Substitutions in a minibinder against a Lactococcus bacteriocin immunity protein

The target is a bacteriocin immunity protein from Lactococcus, or possibly one domain of it.

Target sequence: MQIIEEGEQAFFRKIAKSIEIQGLREDDRQLLLNAKKKIEDGYEWRETLLGLLTNLNAEAMALKLSPGLREFYSLLYNNRASLEDLKHDIKGSMTLLMIFD

Starting binder sequence: NIEEYLEIFKVGIDFIFLIIELIIYAIRKAKRNLRRASRRERRRYRRALRKLRRLLRKYKRAYRIGVRQYRREVRRERRRQ

This is the structural model for those sequences.
Amino acid sequence: MQIIEEGEQAFFRKIAKSIEIQGLREDDRQLLLNAKKKIEDGYEWRETLLGLLTNLNAEAMALKLSPGLREFYSLLYNNRASLEDLKHDIKGSMTLLMIFD
Amino acid sequence: NIEEYLEIFKVGIDFIFLIIELIIYAIRKAKRNLRRASRRERRRYRRALRKLRRLLRKYKRAYRIGVRQYRREVRRERRRQ
């Protein structure tokens, strides 16, 4: 029996809800679907979150981020303590290469 | 809304800074592991360091470009007001 942490459940629900946003760009939908599938496949959720944010950041800097995702993106930044906690869950240099490459 | 757009862009710049910090942390960890590694392991860590340094250059460049573009857009908005 596997117990899902409260933060992981909230993140997963937010991703699932975001996929249904009206007017979502296809590229953004695929990023969300990929993150959802990784969580379903048992990947560590905070590493999945960091990867998703990195890809959304590329779109934000290119002025292509879907308007419906702006709140989701800003919420994670405005909670900087949660972002600092990601450092504690990243186990090694190779993990970061897989996320940022 | 131009103000919302500029705030999202600023958030993006700050996130790039976080990415840079994470890469620097990973580089430091790889250098520590390299000092204790066997001959075979040292080759692996040296390859990892090359990739991490390349990524660091990529995100540092992205940061500089982002800051420059943000400053330009803020100045353009002030001229319109």

Every structure and every effect on binding described here is predicted by computation, not measured.

Candidate 1. A26L underperforms the starting design in silico and is dropped. In the binder's first helix, A26 lies against target S93 and L96 and makes a backbone hydrogen bond to S93. Leucine keeps only the L96 contact. The larger side chain may hold the helix away from the target loop that carries S93.

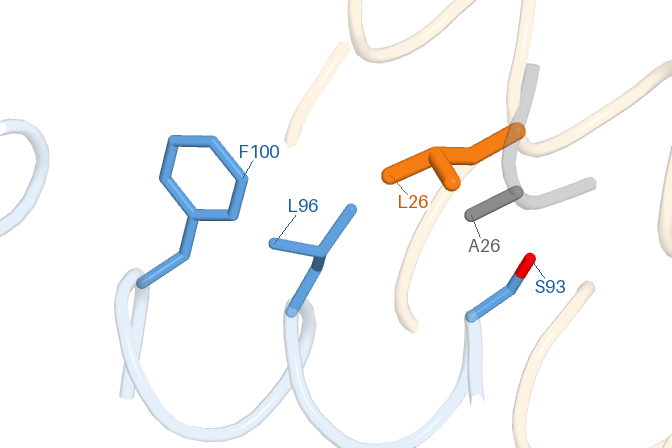
A26L beside target S93, L96 and F100, with the old side chain gray, the new one orange and target residues blue. In every panel, a dashed line is a polar contact in that particular model; the description keeps to bonds found in a majority of the models.

Candidate 2. F15W ranks worse than the start and is not kept. F15, in the first helix, rests on target L50, L53, T54 and N57. Tryptophan gives up T54 and reaches target Y77 and L83, while binder L18 loses its own contact with L83. The double ring may be bulky enough to disturb neighboring packing.

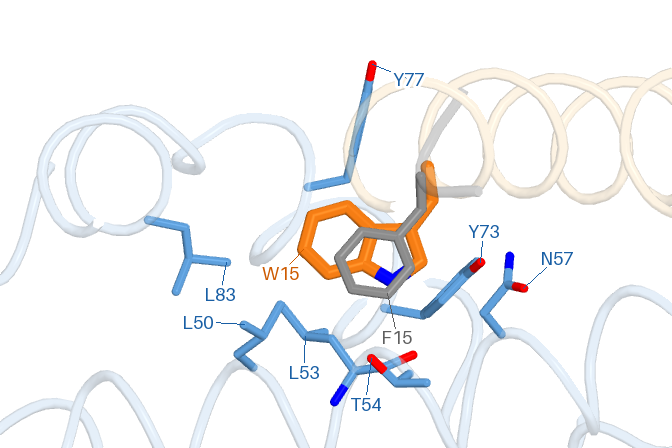
F15W with target L50, L53, T54, N57, Y73, Y77 and L83.

Candidate 3. Y45Q outperforms the start in silico and becomes the best design so far. Neither residue at this second-helix position touches the target consistently. Elsewhere, binder Y25 gains a hydrogen bond to target H88, and binder Y59 meets target F100, hydrogen bonding to its backbone. The effect appears indirect, and the contacts do not show how it arises.

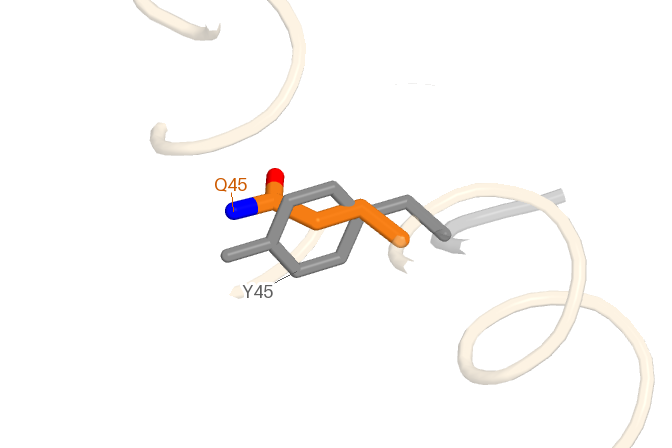
Y45Q, with no target residue near enough to draw.

Candidate 4. With L55F, the design ranks far worse than candidate 3, so leucine stays. L55, in the binder's second helix, leans on target F100. Phenylalanine keeps that contact and adds target L97, but binder L22 loses F100 and binder Y25 loses target H88. A rigid ring here plausibly crowds the first helix out of its contacts.

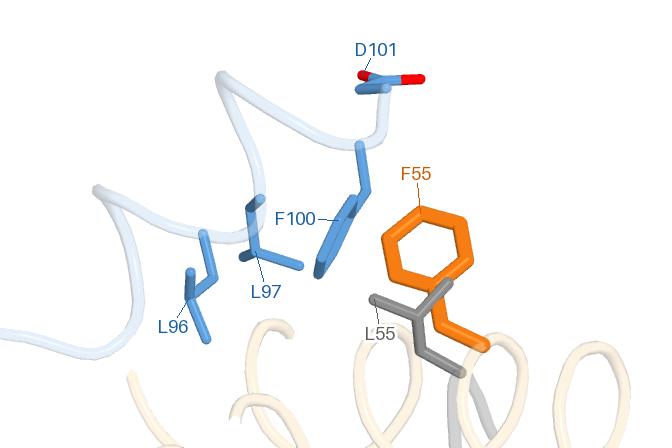
L55F near target L96, L97, F100 and D101.

Candidate 5. Y25K underperforms candidate 3 by a wide margin in silico and is discarded. The first-helix tyrosine lies against target K87 and H88 and hydrogen bonds to H88. Lysine retains only K87, and binder Y59 loses its bond to the target F100 backbone. Removing the ring and placing a positive charge beside a target lysine could both contribute.

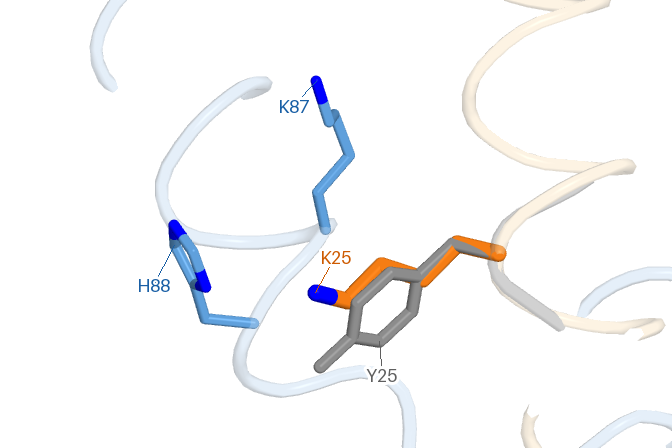
Y25K next to target K87 and H88.

Candidate 6. Y59N ranks better than candidate 3 and is carried forward with Y45Q. The second-helix tyrosine touches target F100 and hydrogen bonds to its backbone. Asparagine instead bonds to target N57 and the backbone of target T54, and the binder shifts, bringing its E7 onto target Y77 and its I8 onto target Y73. A short amide, able to donate and accept hydrogen bonds, seems to suit this polar patch and permit a closer fit.

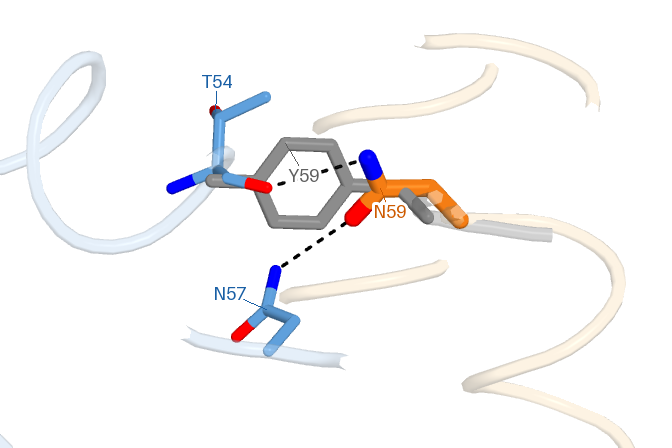
Y59N with target T54 and N57, the old binder superimposed on the new pose.

Candidate 7. V11I ranks far below the best design so far, candidate 6, and is dropped. V11, in the first helix, nestles against target L76, Y77 and R80. Isoleucine touches Y73 and Y77 instead, and the pose moves: binder E7 loses target Y77, and binder E21 comes close to the similarly charged target E84. The site may have no room for an extra carbon.

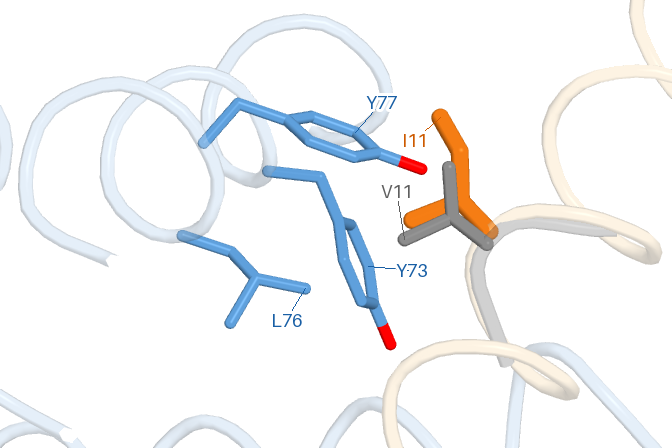
V11I with target Y73, L76 and Y77, the old binder overlaid on the new pose.

Candidate 8. For I65A the ranking is far worse than for candidate 6, and isoleucine is retained. I65, in the second helix, covers target M61, whereas alanine makes no lasting target contact. Binder V11 also loses target L76, and binder I8 loses target Y77. The larger hydrophobic side chain probably helps seat the whole binder.

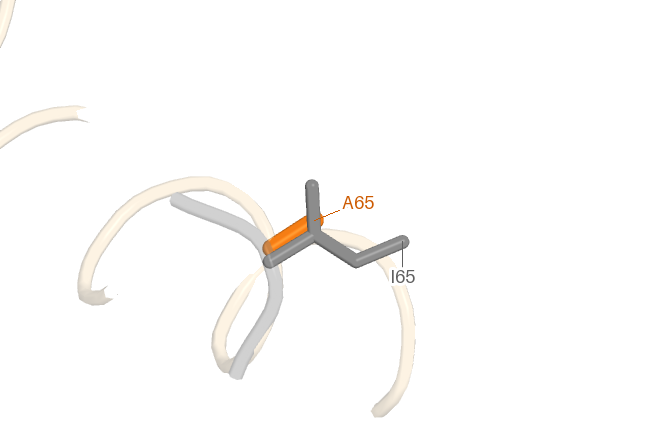
I65A, with the old binder laid over the new pose and no target residue close enough to show.

Candidate 9. L22Y ranks about level with candidate 6 and is not adopted. L22, in the first helix, contacts target I90, K91 and F100. Tyrosine keeps these and adds target L96. Farther away, binder Y5 gains a hydrogen bond to the target K64 backbone, while binder V11 loses target R80. The site appears to accommodate a ring without rewarding it.

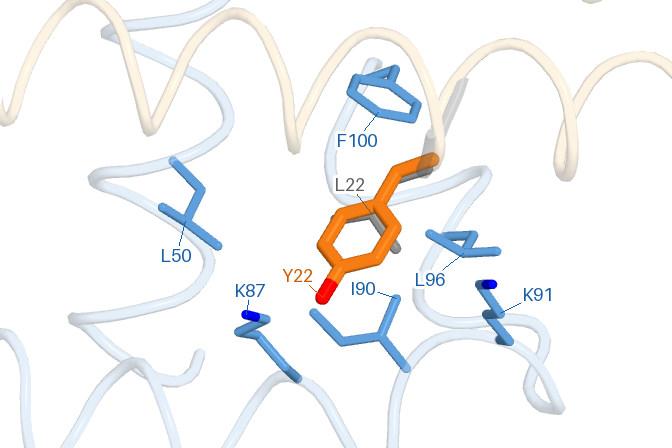
L22Y among target L50, K87, I90, K91, L96 and F100.

Candidate 10. I19L heavily underperforms candidate 6 in silico and is set aside. From the first helix, I19 spans target L50, T54 and F100. Leucine touches only F100, and the binder shifts, losing the contacts of its E7 with target Y77 and its I8 with target Y73. The two side chains are isomers, so the position of the branch likely determines the fit.

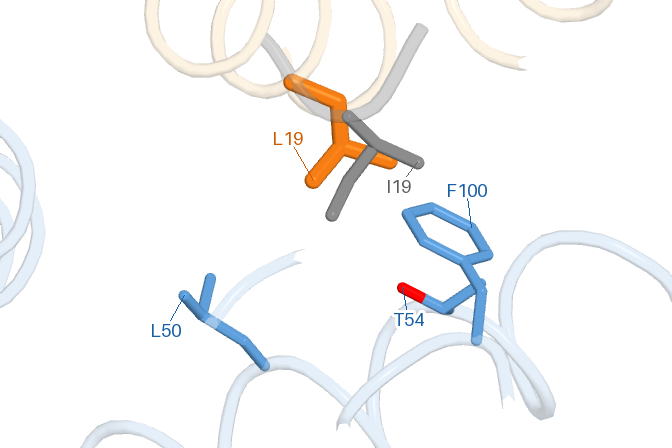
I19L with target L50, T54 and F100.

Candidate 11. L18A leaves the ranking about where candidate 6 has it, and is not carried forward. L18, in the first helix, lies along target K87, which alanine only grazes. Binder E21 also loses a salt bridge to target K91, while binder L22 picks up K87. Either the lost contacts matter little or the new ones compensate.

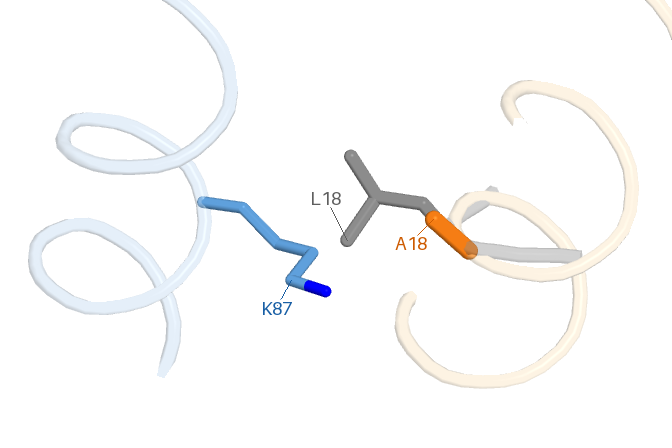
L18A beside target K87.

Candidate 12. L55M ranks worse than candidate 6 and is dropped. Leucine and methionine both touch target T54 and F100, so the contacts do not explain the decline. Since phenylalanine also underperforms here, leucine's compact, branched shape may fit better than either a flexible chain or a ring.

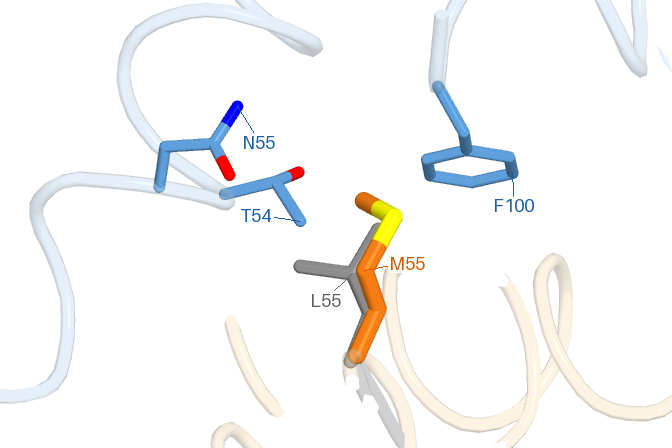
L55M near target T54, N55 and F100.

Candidate 13. F15Y outperforms candidate 6 in silico and becomes the best design so far. In the current pose, binder F15 touches target L50, L53 and L76. Tyrosine leaves L53, keeps the others and extends to target L83 and K87. Binder Y5 bonds to the target K64 backbone, but it also does so in candidate 9 without a net benefit. The hydroxyl may add reach toward a more polar edge without tryptophan's width, although tryptophan is tested only in the earlier pose.

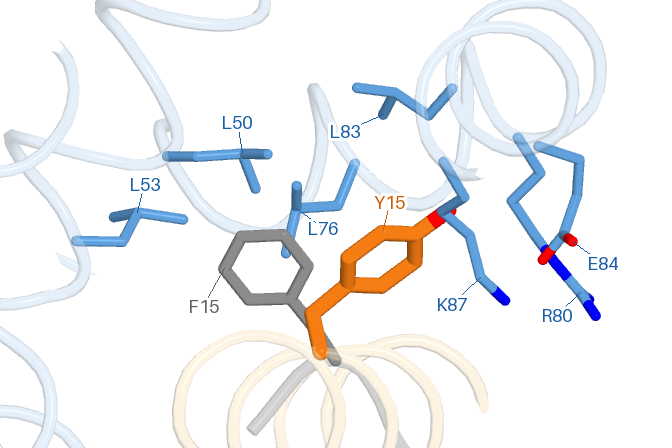
F15Y among target L50, L53, L76, R80, L83, E84 and K87.

Candidate 14. A62N ranks far worse than candidate 13 and is discarded. A62, in the second helix, sits against target N57 and A58. With asparagine, the binder cannot be placed reliably, so its new contacts are unknown. A larger, polar side chain may not fit where the helices approach so closely.

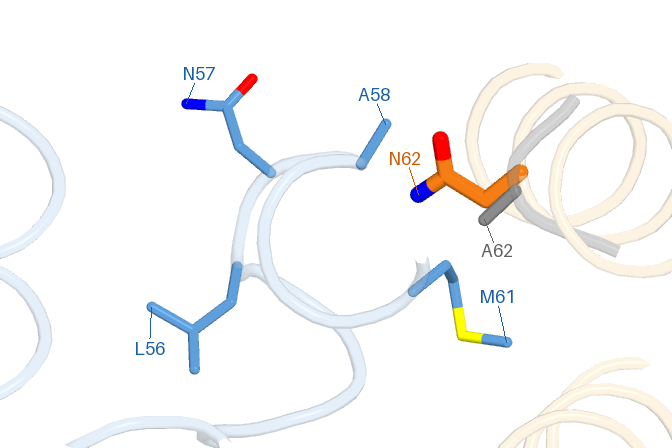
A62N near target L56, N57, A58 and M61.

Candidate 15. I8V performs much like candidate 13 in silico, and isoleucine stays. Both side chains contact target Y73, S74 and Y77 from the first helix. Valine apparently supplies enough hydrophobic surface to cover this patch.

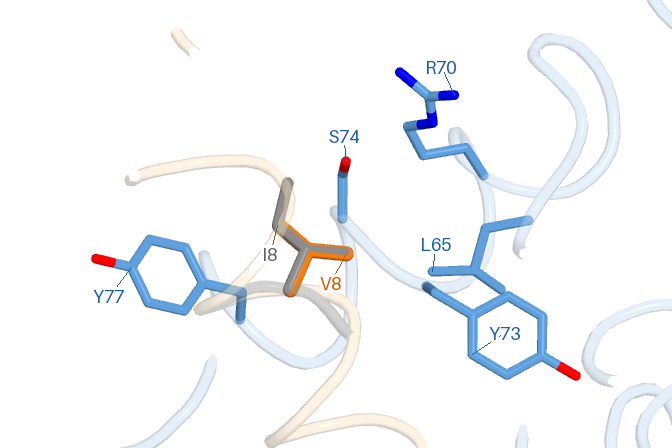
I8V with target L65, R70, Y73, S74 and Y77.

Candidate 16. E7G makes little difference to the ranking relative to candidate 13 and is not adopted. E7, early in the first helix, lies against target Y77 and hydrogen bonds to it, whereas glycine scarcely reaches it. This bond seems dispensable, so its loss is unlikely to explain the declines in candidates 7, 8 and 10.

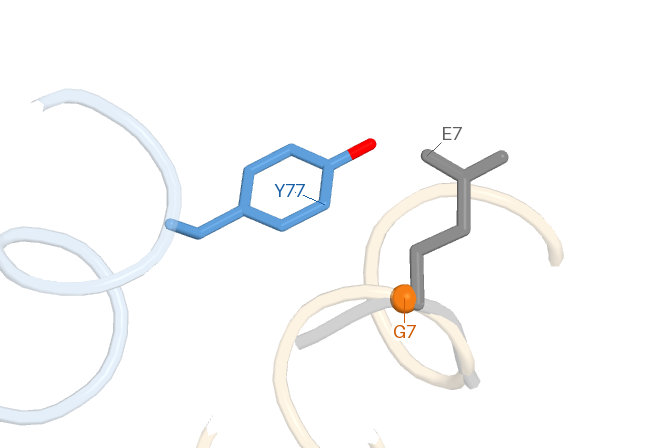
E7G beside target Y77.

The best design overall is candidate 13, carrying Y45Q, Y59N and F15Y. It ranks far better than the start, and its interface is predicted with confidence.

Final binder sequence: NIEEYLEIFKVGIDYIFLIIELIIYAIRKAKRNLRRASRRERRRQRRALRKLRRLLRKNKRAYRIGVRQYRREVRRERRRQ

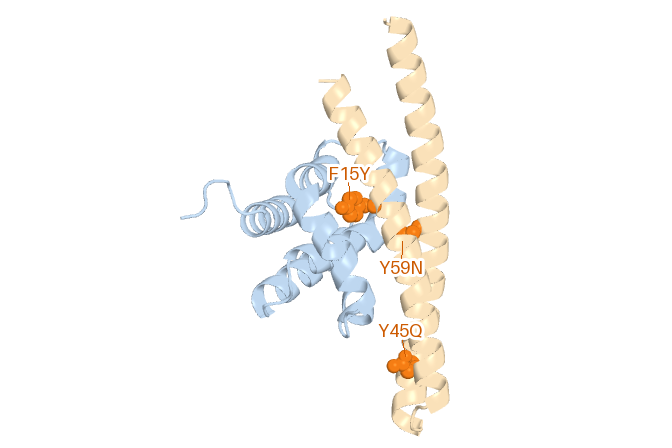
The final complex, with the target pale blue, the binder pale orange and side chains that differ from the start shown as orange spheres.

Against this target, the predictions favor closely fitted hydrophobic side chains. On the binder's first helix, these are valine at 11 against target L76 and Y77, tyrosine at 15 between target L50, L76, L83 and K87, and isoleucine at 19 against target L53 and T54. On the second helix, they are leucine at 55 on target T54 and F100, and isoleucine at 65 on target M61. The polar patch at target T54 and N57 favors a short hydrogen-bonding residue, asparagine, at binder position 59. Away from the interface, glutamine at 45 is preferred to tyrosine for unclear reasons.

Binder positions 7, 8, 18 and 22 tolerate the substitutions tried. The predictions argue against enlarging the alanines at 26 and 62, replacing Y25 with lysine, using tryptophan at 15 or trimming I65, though the evidence for 15, 25 and 26 comes from before the pose shift. At 11, 19 and 55, even conservative hydrophobic swaps are predicted to weaken binding, so shape appears to matter as much as hydrophobicity.